Mutating a nanobody against the DNA mimic protein DMP19 C-terminal domain

The target is a DNA mimic protein DMP19 C-terminal domain-containing protein from Gammaproteobacteria.

Target sequence: MTDRLPCRACGHLILPTTAARNDGLCMPCKGGYRQNIEDGKRFHAERRRYLASPQALYWSALVNRVYDGREGFAGLSPAERSYYAVSVLSGEVHNGGFDQYFGNSSGDQYQAARAGLRELEAEDALALLERAAALLFGDGPVPVSQAERQLRMPTWADEPDRDCEAALDALDTRFYALADALGERLLAHARHHALFALDEPDEA

Starting nanobody, numbered sequentially rather than by an antibody scheme: QVQLVESGGGLVQPGRSLRLSCAASGYGKIFLLMAWYRQAPGKQRELVASIFLFGRIEYADSVKGRFTISRDNGKNTVYLQMNSLKPEDTAVYYCNVDDTDYWGQGTQVTVSS

Folding the sequences together gives this model.
């Protein structure tokens, strides 16, 4: 039984009392926010499809093995290490720049990220990563320890270095421009090594 | 079970900033997707921002350029930096993980002169 009326703008069924108060419009159309609701539904559906995808499931499992696994990063295969280290680098830089990458625990795998970028033939991204490391730590090795990196990195509030900050921001921006190309190389690596699209482990 | 604890809300004047935090605990799991939603009085809960694990960030059009989502995977925590706050940003803010139906208590943000 339907005693509801269609909104005269979008067709969504509403109560007769709502229609009477709003000149035939639903509340979202009366208030001018119907498109925001519809955009949110589309974003939700797209997210759910991605969350169920082999790529997303693989990635979630891989990161959890590193953080929650008995062997951590060392327990990954060489192909998994490259995929992990480069994906982490890309995500950290996009989310908070090279400053975030080196300041977070992600920087502990700096050498694996270098090796992974080289394996992926992502030489432009590799050059940016190495220049960011040189800006932050000089010509010496990048400290493996997060605590050591944080001690040696500039603190913008205490001892601001505007030239270094600006140079680092410029490297971040250049890295953003490589996002599509790096993503394609990661997918090719994953296909070559059959890292995902597996539903179940093979049975012996 | 998951526990979600939102914090950092408050009463601020228009144009000011707030930083929200949400700590997830209970599973020892790093979530694939973390997100911020908000619900104003009389409105439906709406997505504000989402961030995939080392991946894609999405923002509602109404907050693009003003809000920044970030996460710390080692602490299983998601943040929302809210700049240039407007009265229409007034709401209870909730975090969410992996697009589940589980919700915390939220944190109130009120933007008023």
């Amino acid at each position: 039984m339907t005693d509801r009326l269609p909104c005269r703008a979008c067709g969504h069924l509403i109560l007769p009392t709502t229609a009477a108060r709003n000149d035939g419009l639903c509340m979202p159309c009366k208030g001018g926010y119907r498109q925001n609701i519809e955009d949110g539904k589309r974003f939700h559906a797209e997210r759910r499809r991605y969350l169920a995808s082999p790529q997303a499931l693989y990635w979630s499992a891989l990161v959890n093995r590193v953080y929650d696994g008995r062997e951590g990063f060392a327990g990954l295969s060489p192909a998994e290490r490259s995929y992990y280290a480069v994906s982490v680098l890309s995500g950290e830089v996009h989310n908070g720049g090279f400053d975030q990458y080196f300041g977070n625990s992600s920087g502990d795998q700096y050498q694996a990220a270098r090796a992974g970028l080289r394996e992926l033939e992502a030489e432009d991204a590799l050059a940016l990563l190495e220049r960011a490391a040189a800006l932050l730590f000089g010509d010496g090795p990048v400290p493996v320890s997060q605590a050591e990196r944080q001690l040696r990195m500039p603190t913008w509030a205490d001892e601001p270095d505007r030239d270094c900050e600006a140079a680092l921001d410029a490297l971040d921006t250049r890295f953003y421009a490589l996002a599509d190309a790096l993503g394609e190389r990661l997918l090719a690596h994953a296909r070559h090594h059959a890292l995902f699209a597996l539903d179940e482990p093979d049975e012996a | 079970q998951v526990q979600l604890v939102e914090s950092g809300g408050g009463l601020v004047q228009p144009g000011r900033s707030l930083r929200l935090s949400c700590a997830a605990s209970g599973y020892g799991k790093i979530f694939l997707l973390m997100a911020w939603y908000r619900q104003a009085p009389g409105k439906q809960r709406e997505l504000v921002a989402s961030i995939f694990l080392f991946g894609r960030i999405e923002y509602a059009d109404s907050v693009k350029g003003r809000f920044t989502i970030s996460r710390d995977n080692g602490k299983n925590t998601v943040y929302l930096q809210m700049n240039s706050l407007k009265p229409e940003d007034t709401a209870v803010y909730y975090c969410n993980v992996d697009d589940t139906d589980y919700w915390g208590q939220g944190t109130q943000v009120t933007v008023s002169s």

All structures and binding changes here are computed predictions, not laboratory measurements.

Design 1. K29Y replaces a CDR1 lysine that only grazes the target's N64. When the mutation is modeled, the complex is about as stable as before. The tyrosine rests against N64, but that apparently adds little, and the starting nanobody remains the parent, the design on which the next mutations are made.

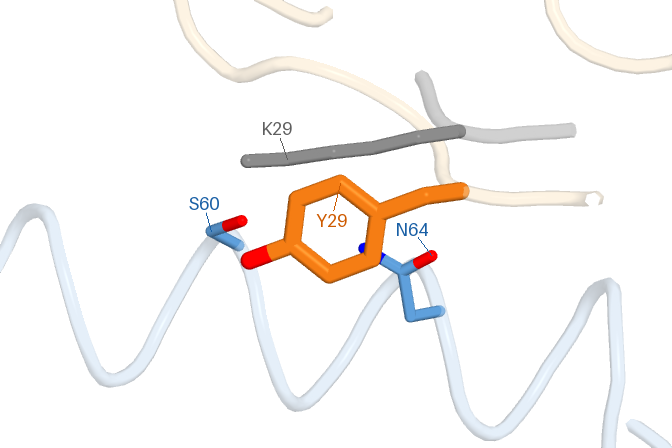
K29Y near target S60 and N64, with the old side chain gray, the new one orange and target residues blue. In every panel, a dashed line is a polar contact in that particular model; the description keeps to bonds found in a majority of the models.

Design 2. G55F/R56F/E58Q changes CDR2, where G55 brushes target G91 and N95, R56 has no steady partner, and E58 lies near the like-charged target E46. If tested, it should come out ahead of the parent. In a shifted pose, F55 packs against target W59, S87 and G91, and F56 against target E46, R47 and Y50. Q58 lies on target F43 and hydrogen-bonds to its backbone and to target E46 and R47. Added buried surface and relief of repulsion may both help, though their shares are unknown. This becomes the parent.

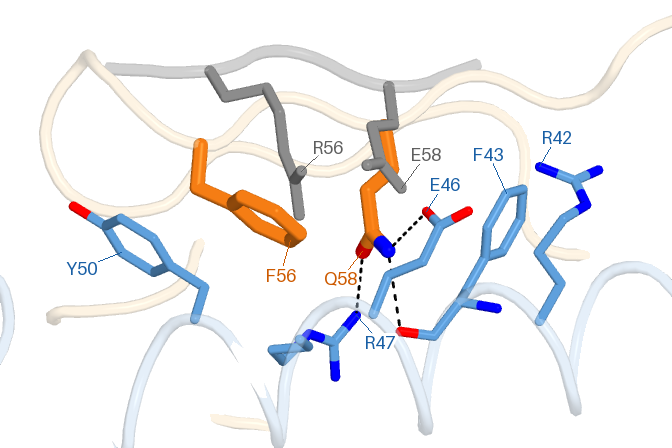
E58Q and R56F with target R42, F43, E46, R47 and Y50.

Design 3. I30V/Q58I/Y59I alters I30, which sits against target V63, N64 and Y67, along with the hydrogen-bonding Q58 and Y59, which skims target F43. Honestly, this mutant looks like a step backward in the model. V30 keeps only Y67, while I58 touches target F43 and R47 without hydrogen bonds. Either loss could contribute, and the parent stays.

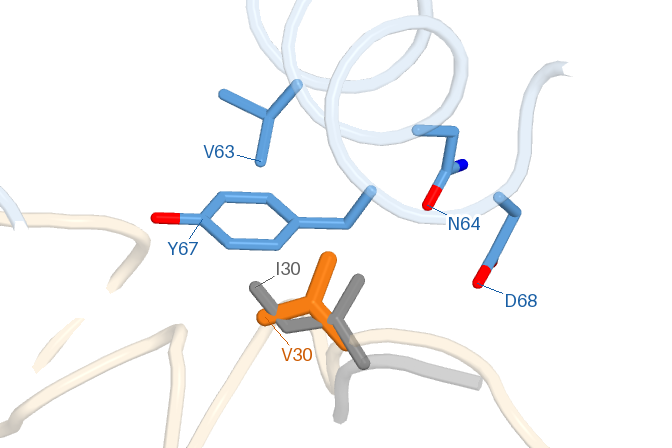
I30V with target V63, N64, Y67 and D68.

Design 4. G28T/F55G/Q58D replaces a CDR1 glycine at the edge of target D68, the ring lying on target W59, S87 and G91, and the glutamine on target F43. When modeled, the complex is essentially unaffected in stability. The pose moves: T28 and the backbones of binder K29 and I30 hydrogen-bond to target N64, and the G55 backbone to target N95. These bonds may offset the missing ring and glutamine bonds. The mutations are not kept.

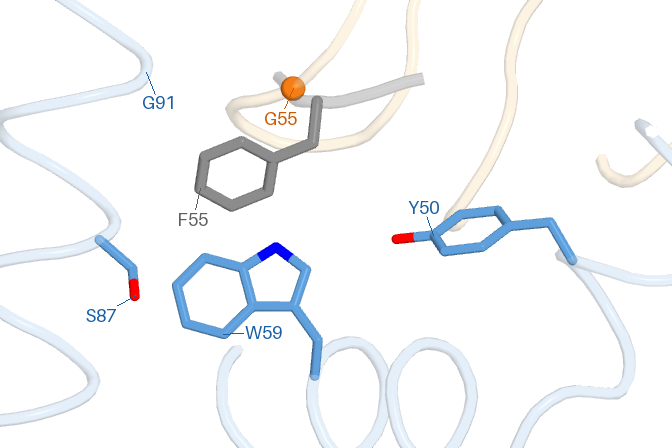
F55G with target Y50, W59, S87 and G91.

Design 5. F56L/Q58N shrinks the residue lying across target E46, R47 and Y50 and shortens the glutamine bonded to target F43, E46 and R47. The prediction puts it behind the parent, which stays. L56 no longer reaches E46, N58 only packs on F43, and binder F55 leaves target S87 and G91. The smaller pair probably fits this helix face less well.

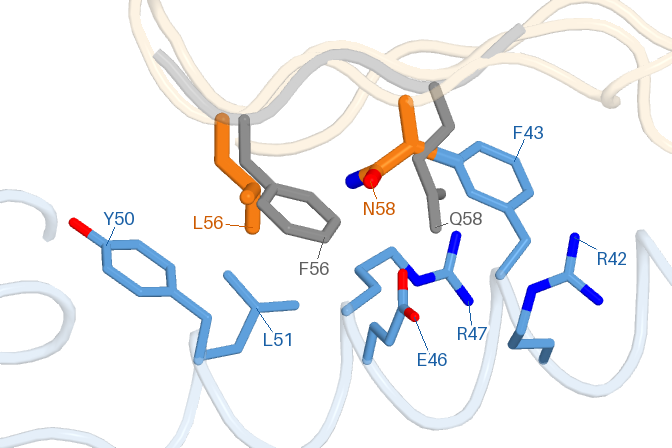
F56L and Q58N with target R42, F43, E46, R47, Y50 and L51.

Design 6. I30T puts a small polar side chain where isoleucine meets target V63, N64 and Y67. This mutant looks like a loss in predicted binding and is dropped. T30 retains Y67 and the backbone hydrogen bond to target D68 but loses V63 and N64, as valine does in design 3. The patch seems to need isoleucine's longer nonpolar reach.

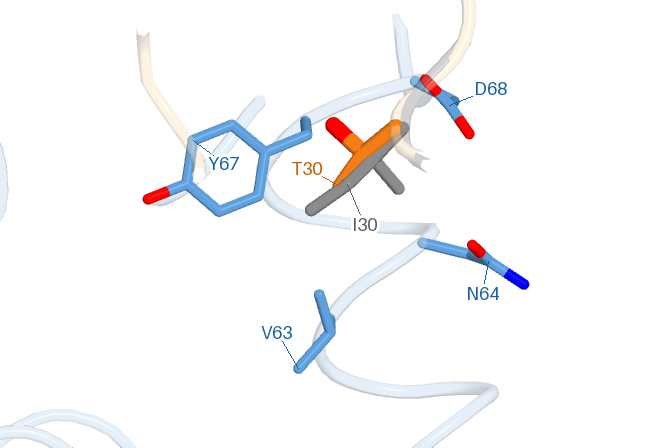
I30T with target V63, N64, Y67 and D68.

Design 7. G28S adds a hydroxyl where glycine makes only passing contact with target D68. When it is modeled, the complex is stabilized. S28 hydrogen-bonds to D68, and binder K29 moves its packing from target D68 to Y67. A short donor beside a carboxylate is the likely benefit, and this design becomes the parent.

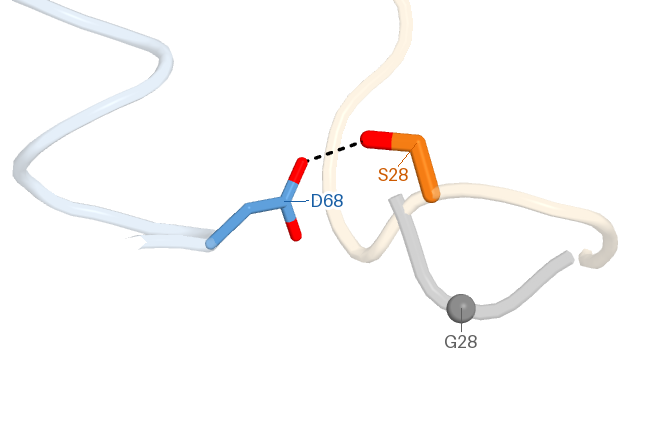
G28S beside target D68.

Design 8. Q58F swaps in a ring for the amide that lies on target F43 and bonds to its backbone and to target E46. If tested, it should come out level with the parent. F58 still packs on F43, now joined by binder F56. Aromatic contact may compensate for the hydrogen bonds, which therefore appear dispensable. Q58 is retained.

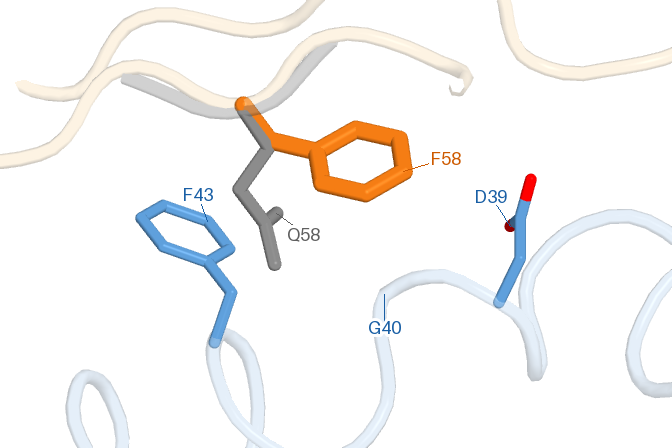
Q58F with target D39, G40 and F43, the old binder laid onto the new pose.

Design 9. L32I moves the branch point of a CDR1 side chain resting on target S60. In the model, this one looks like a wash. I32 makes the same contact, so the site appears to accept either isomer. The parent is unchanged.

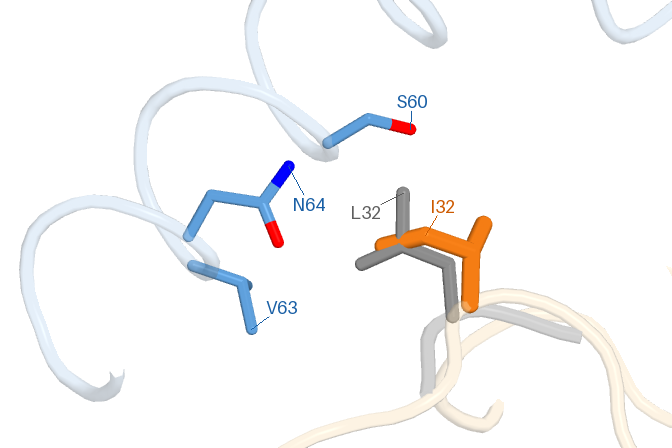
L32I with target S60, V63 and N64.

Design 10. F54N/Q58R replaces a CDR2 ring set against target G91 and E92, plus the glutamine on target F43. When modeled, the complex is severely destabilized, and the pair is discarded. No reliable pose emerges, so contacts cannot explain the result. Plausibly, asparagine gives up nonpolar packing, or arginine is repelled by target R47.

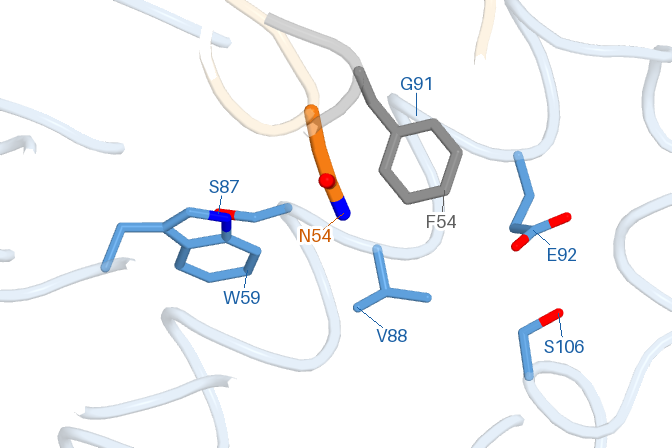
F54N with target W59, S87, V88, G91, E92 and S106.

Design 11. F52L/F56P/Q58E changes F52, nestled against target Y50, L51 and W59, together with F56, on target E46, R47 and Y50, and Q58, bonded to target E46. It is expected to finish far behind the parent and is rejected. The model cannot place it with confidence. Removing both rings, constraining the backbone with proline and returning an acid near E46 are all possible causes.

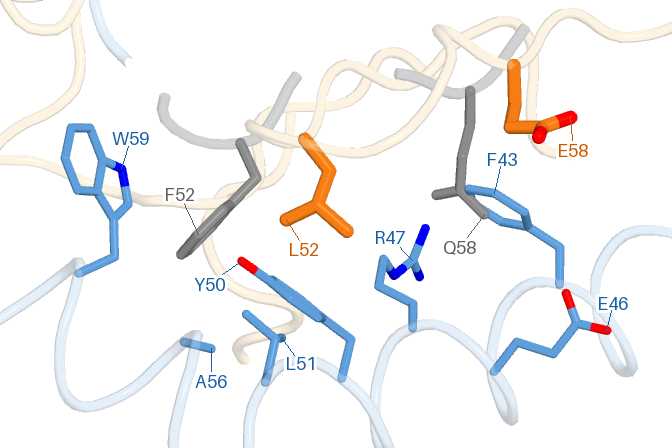
F52L and Q58E with target F43, E46, R47, Y50, L51, A56 and W59.

Design 12. F52R/F55G removes the ring on target Y50, L51 and W59 and the one on target W59, S87 and G91. Honestly, the modeled mutant looks like a setback, and the parent stands. R52 holds only Y50, G55 hardly reaches the target, and in the shifted pose binder S28 loses target D68. Since design 4 tolerates G55, arginine in a largely nonpolar site is the likelier problem, though neither mutation is isolated.

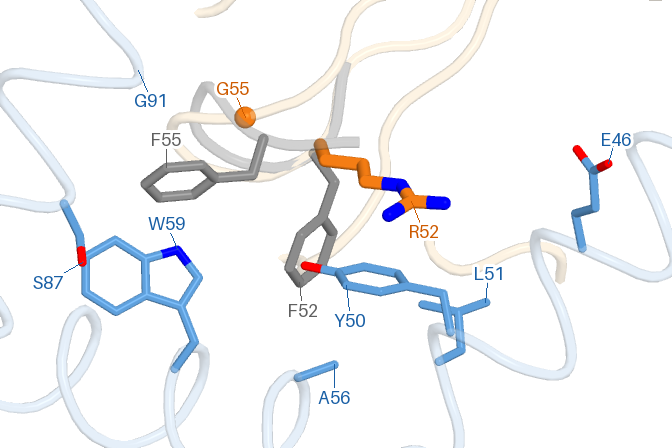
F52R and F55G with target E46, Y50, L51, A56, W59, S87 and G91.

Design 13. L53P/F54L alters neighbors in CDR2: L53 touches target W59 and V63, and F54 touches target G91 and E92. When the pair is modeled, the complex gains stability. P53 keeps V63 and makes a backbone hydrogen bond to W59, L54 meets target V88 and E92, and the binder's Y59 backbone bonds to target R42. Proline may steady the loop while leucine preserves nonpolar contact. Both are carried forward in the new parent.

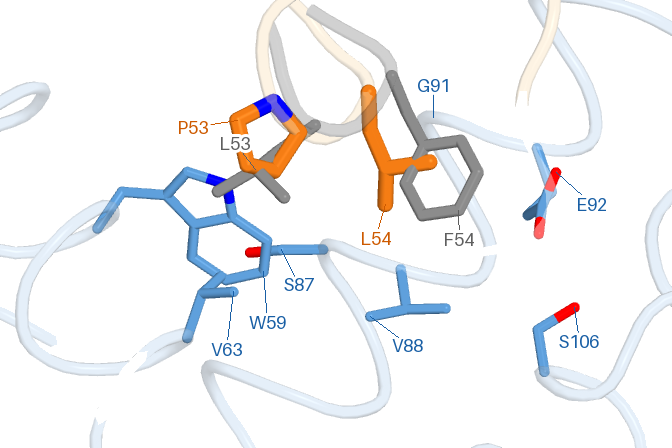
F54L and L53P with target W59, V63, S87, V88, G91, E92 and S106.

Design 14. S28R/F55N replaces the serine bonded to target D68 and the ring on target S87 and G91. If tested, it should fall well behind the parent, so it is set aside. Despite its opposite charge, R28 scarcely meets D68, and N55 only grazes G91. The pose slides and binder P53 loses target W59 and V63, suggesting that weakening both loops at once unseats the nanobody.

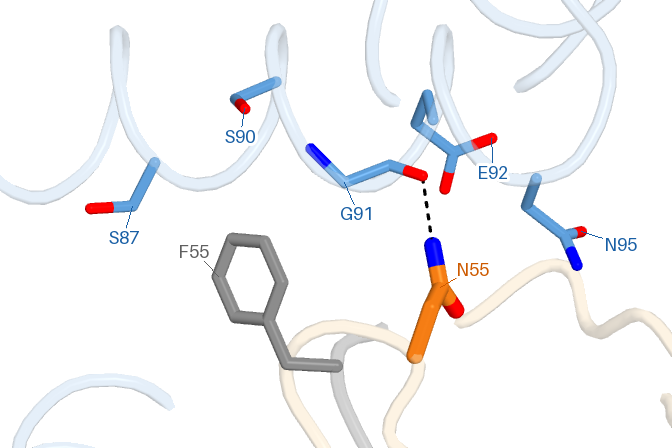
F55N with target S87, S90, G91, E92 and N95.

Design 15. S50A removes a CDR2 hydroxyl on the fringe of target R47. The predicted effect looks like a draw, and the parent is kept. A50 is just as peripheral, which probably explains the indifference, although binder Y59 loses its bond to target R42.

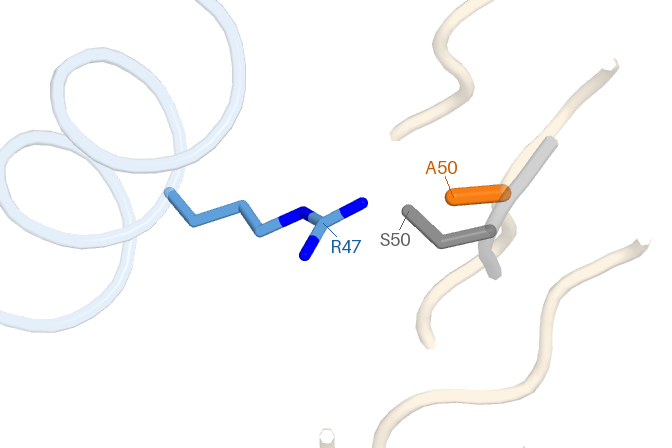
S50A beside target R47.

Design 16. L33M/F52W/F55L changes CDR1 L33, which leans on target R47, along with F52, on target R47, Y50 and L51, and F55, on target S87 and G91. When modeled, the complex is greatly destabilized, and none of the mutations is kept. With no trustworthy pose, the cause stays open. Tryptophan may be too bulky, but all three are suspects.

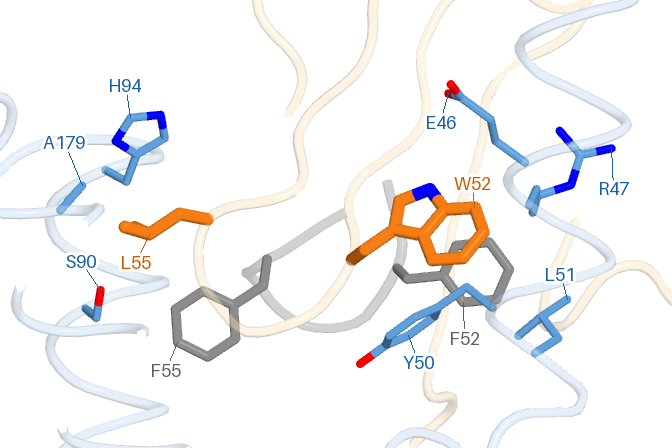
F55L and F52W with target E46, R47, Y50, L51, S90, H94 and A179.

Design 17. L32V/L33M replaces adjacent leucines that rest on target N64 and R47, respectively. It is predicted to trail the parent by a wide margin and is not adopted. M33 keeps R47, but V32 only brushes target S60, and binder S28 and K29 lose their hold on target D68 and Y67. Valine may be too short to seat CDR1, although L33M, shared with design 16, could also be responsible.

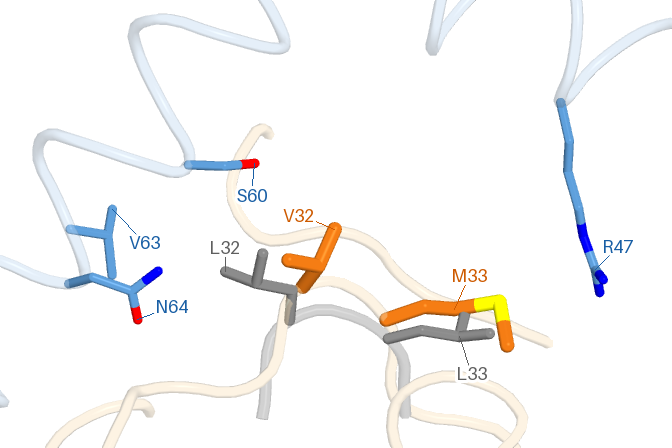
L32V and L33M with target R47, S60, V63 and N64.

Design 13 is the best overall. It carries G28S/L53P/F54L/G55F/R56F/E58Q and is predicted to bind far better than the starting nanobody, with a confidently modeled interface.

Final sequence: QVQLVESGGGLVQPGRSLRLSCAASGYSKIFLLMAWYRQAPGKQRELVASIFPLFFIQYADSVKGRFTISRDNGKNTVYLQMNSLKPEDTAVYYCNVDDTDYWGQGTQVTVSS

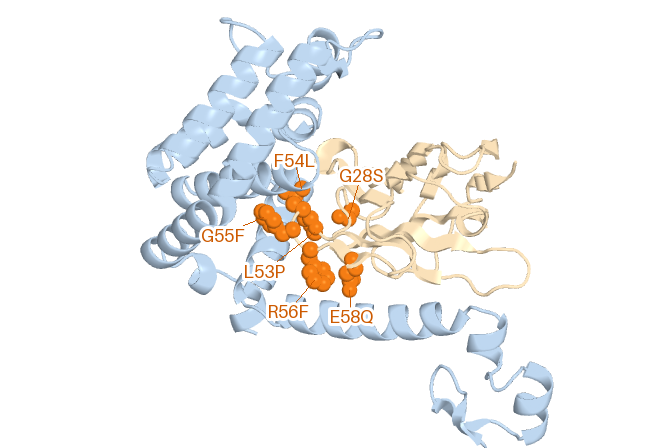
The whole final complex, with the target pale blue, the binder pale orange and side chains that differ from the start as orange spheres.

Against this largely helical site, the predictions favor a nonpolar CDR2. Phenylalanines at binder positions 52 and 56 cover the area around target R47 and Y50, while P53, L54 and F55 meet target W59, V63, S87, V88, G91 and E92. Position 58 needs to sit on target F43, which glutamine and phenylalanine do about equally well. In CDR1, the predictions favor serine at 28 to bond to target D68, isoleucine at 30 for target V63 and Y67, leucine or isoleucine at 32, and leucine at 33. Framework and CDR3 residues add polar support, including salt bridges from binder D61 to target R42 and from binder D99 to target R47.

The clearest thing to avoid is a shorter side chain at binder position 30. Replacing F52 or F56, putting asparagine at 54 or 55, and introducing R28, V32 or M33 also go with weaker predicted binding, though each appears only alongside other mutations.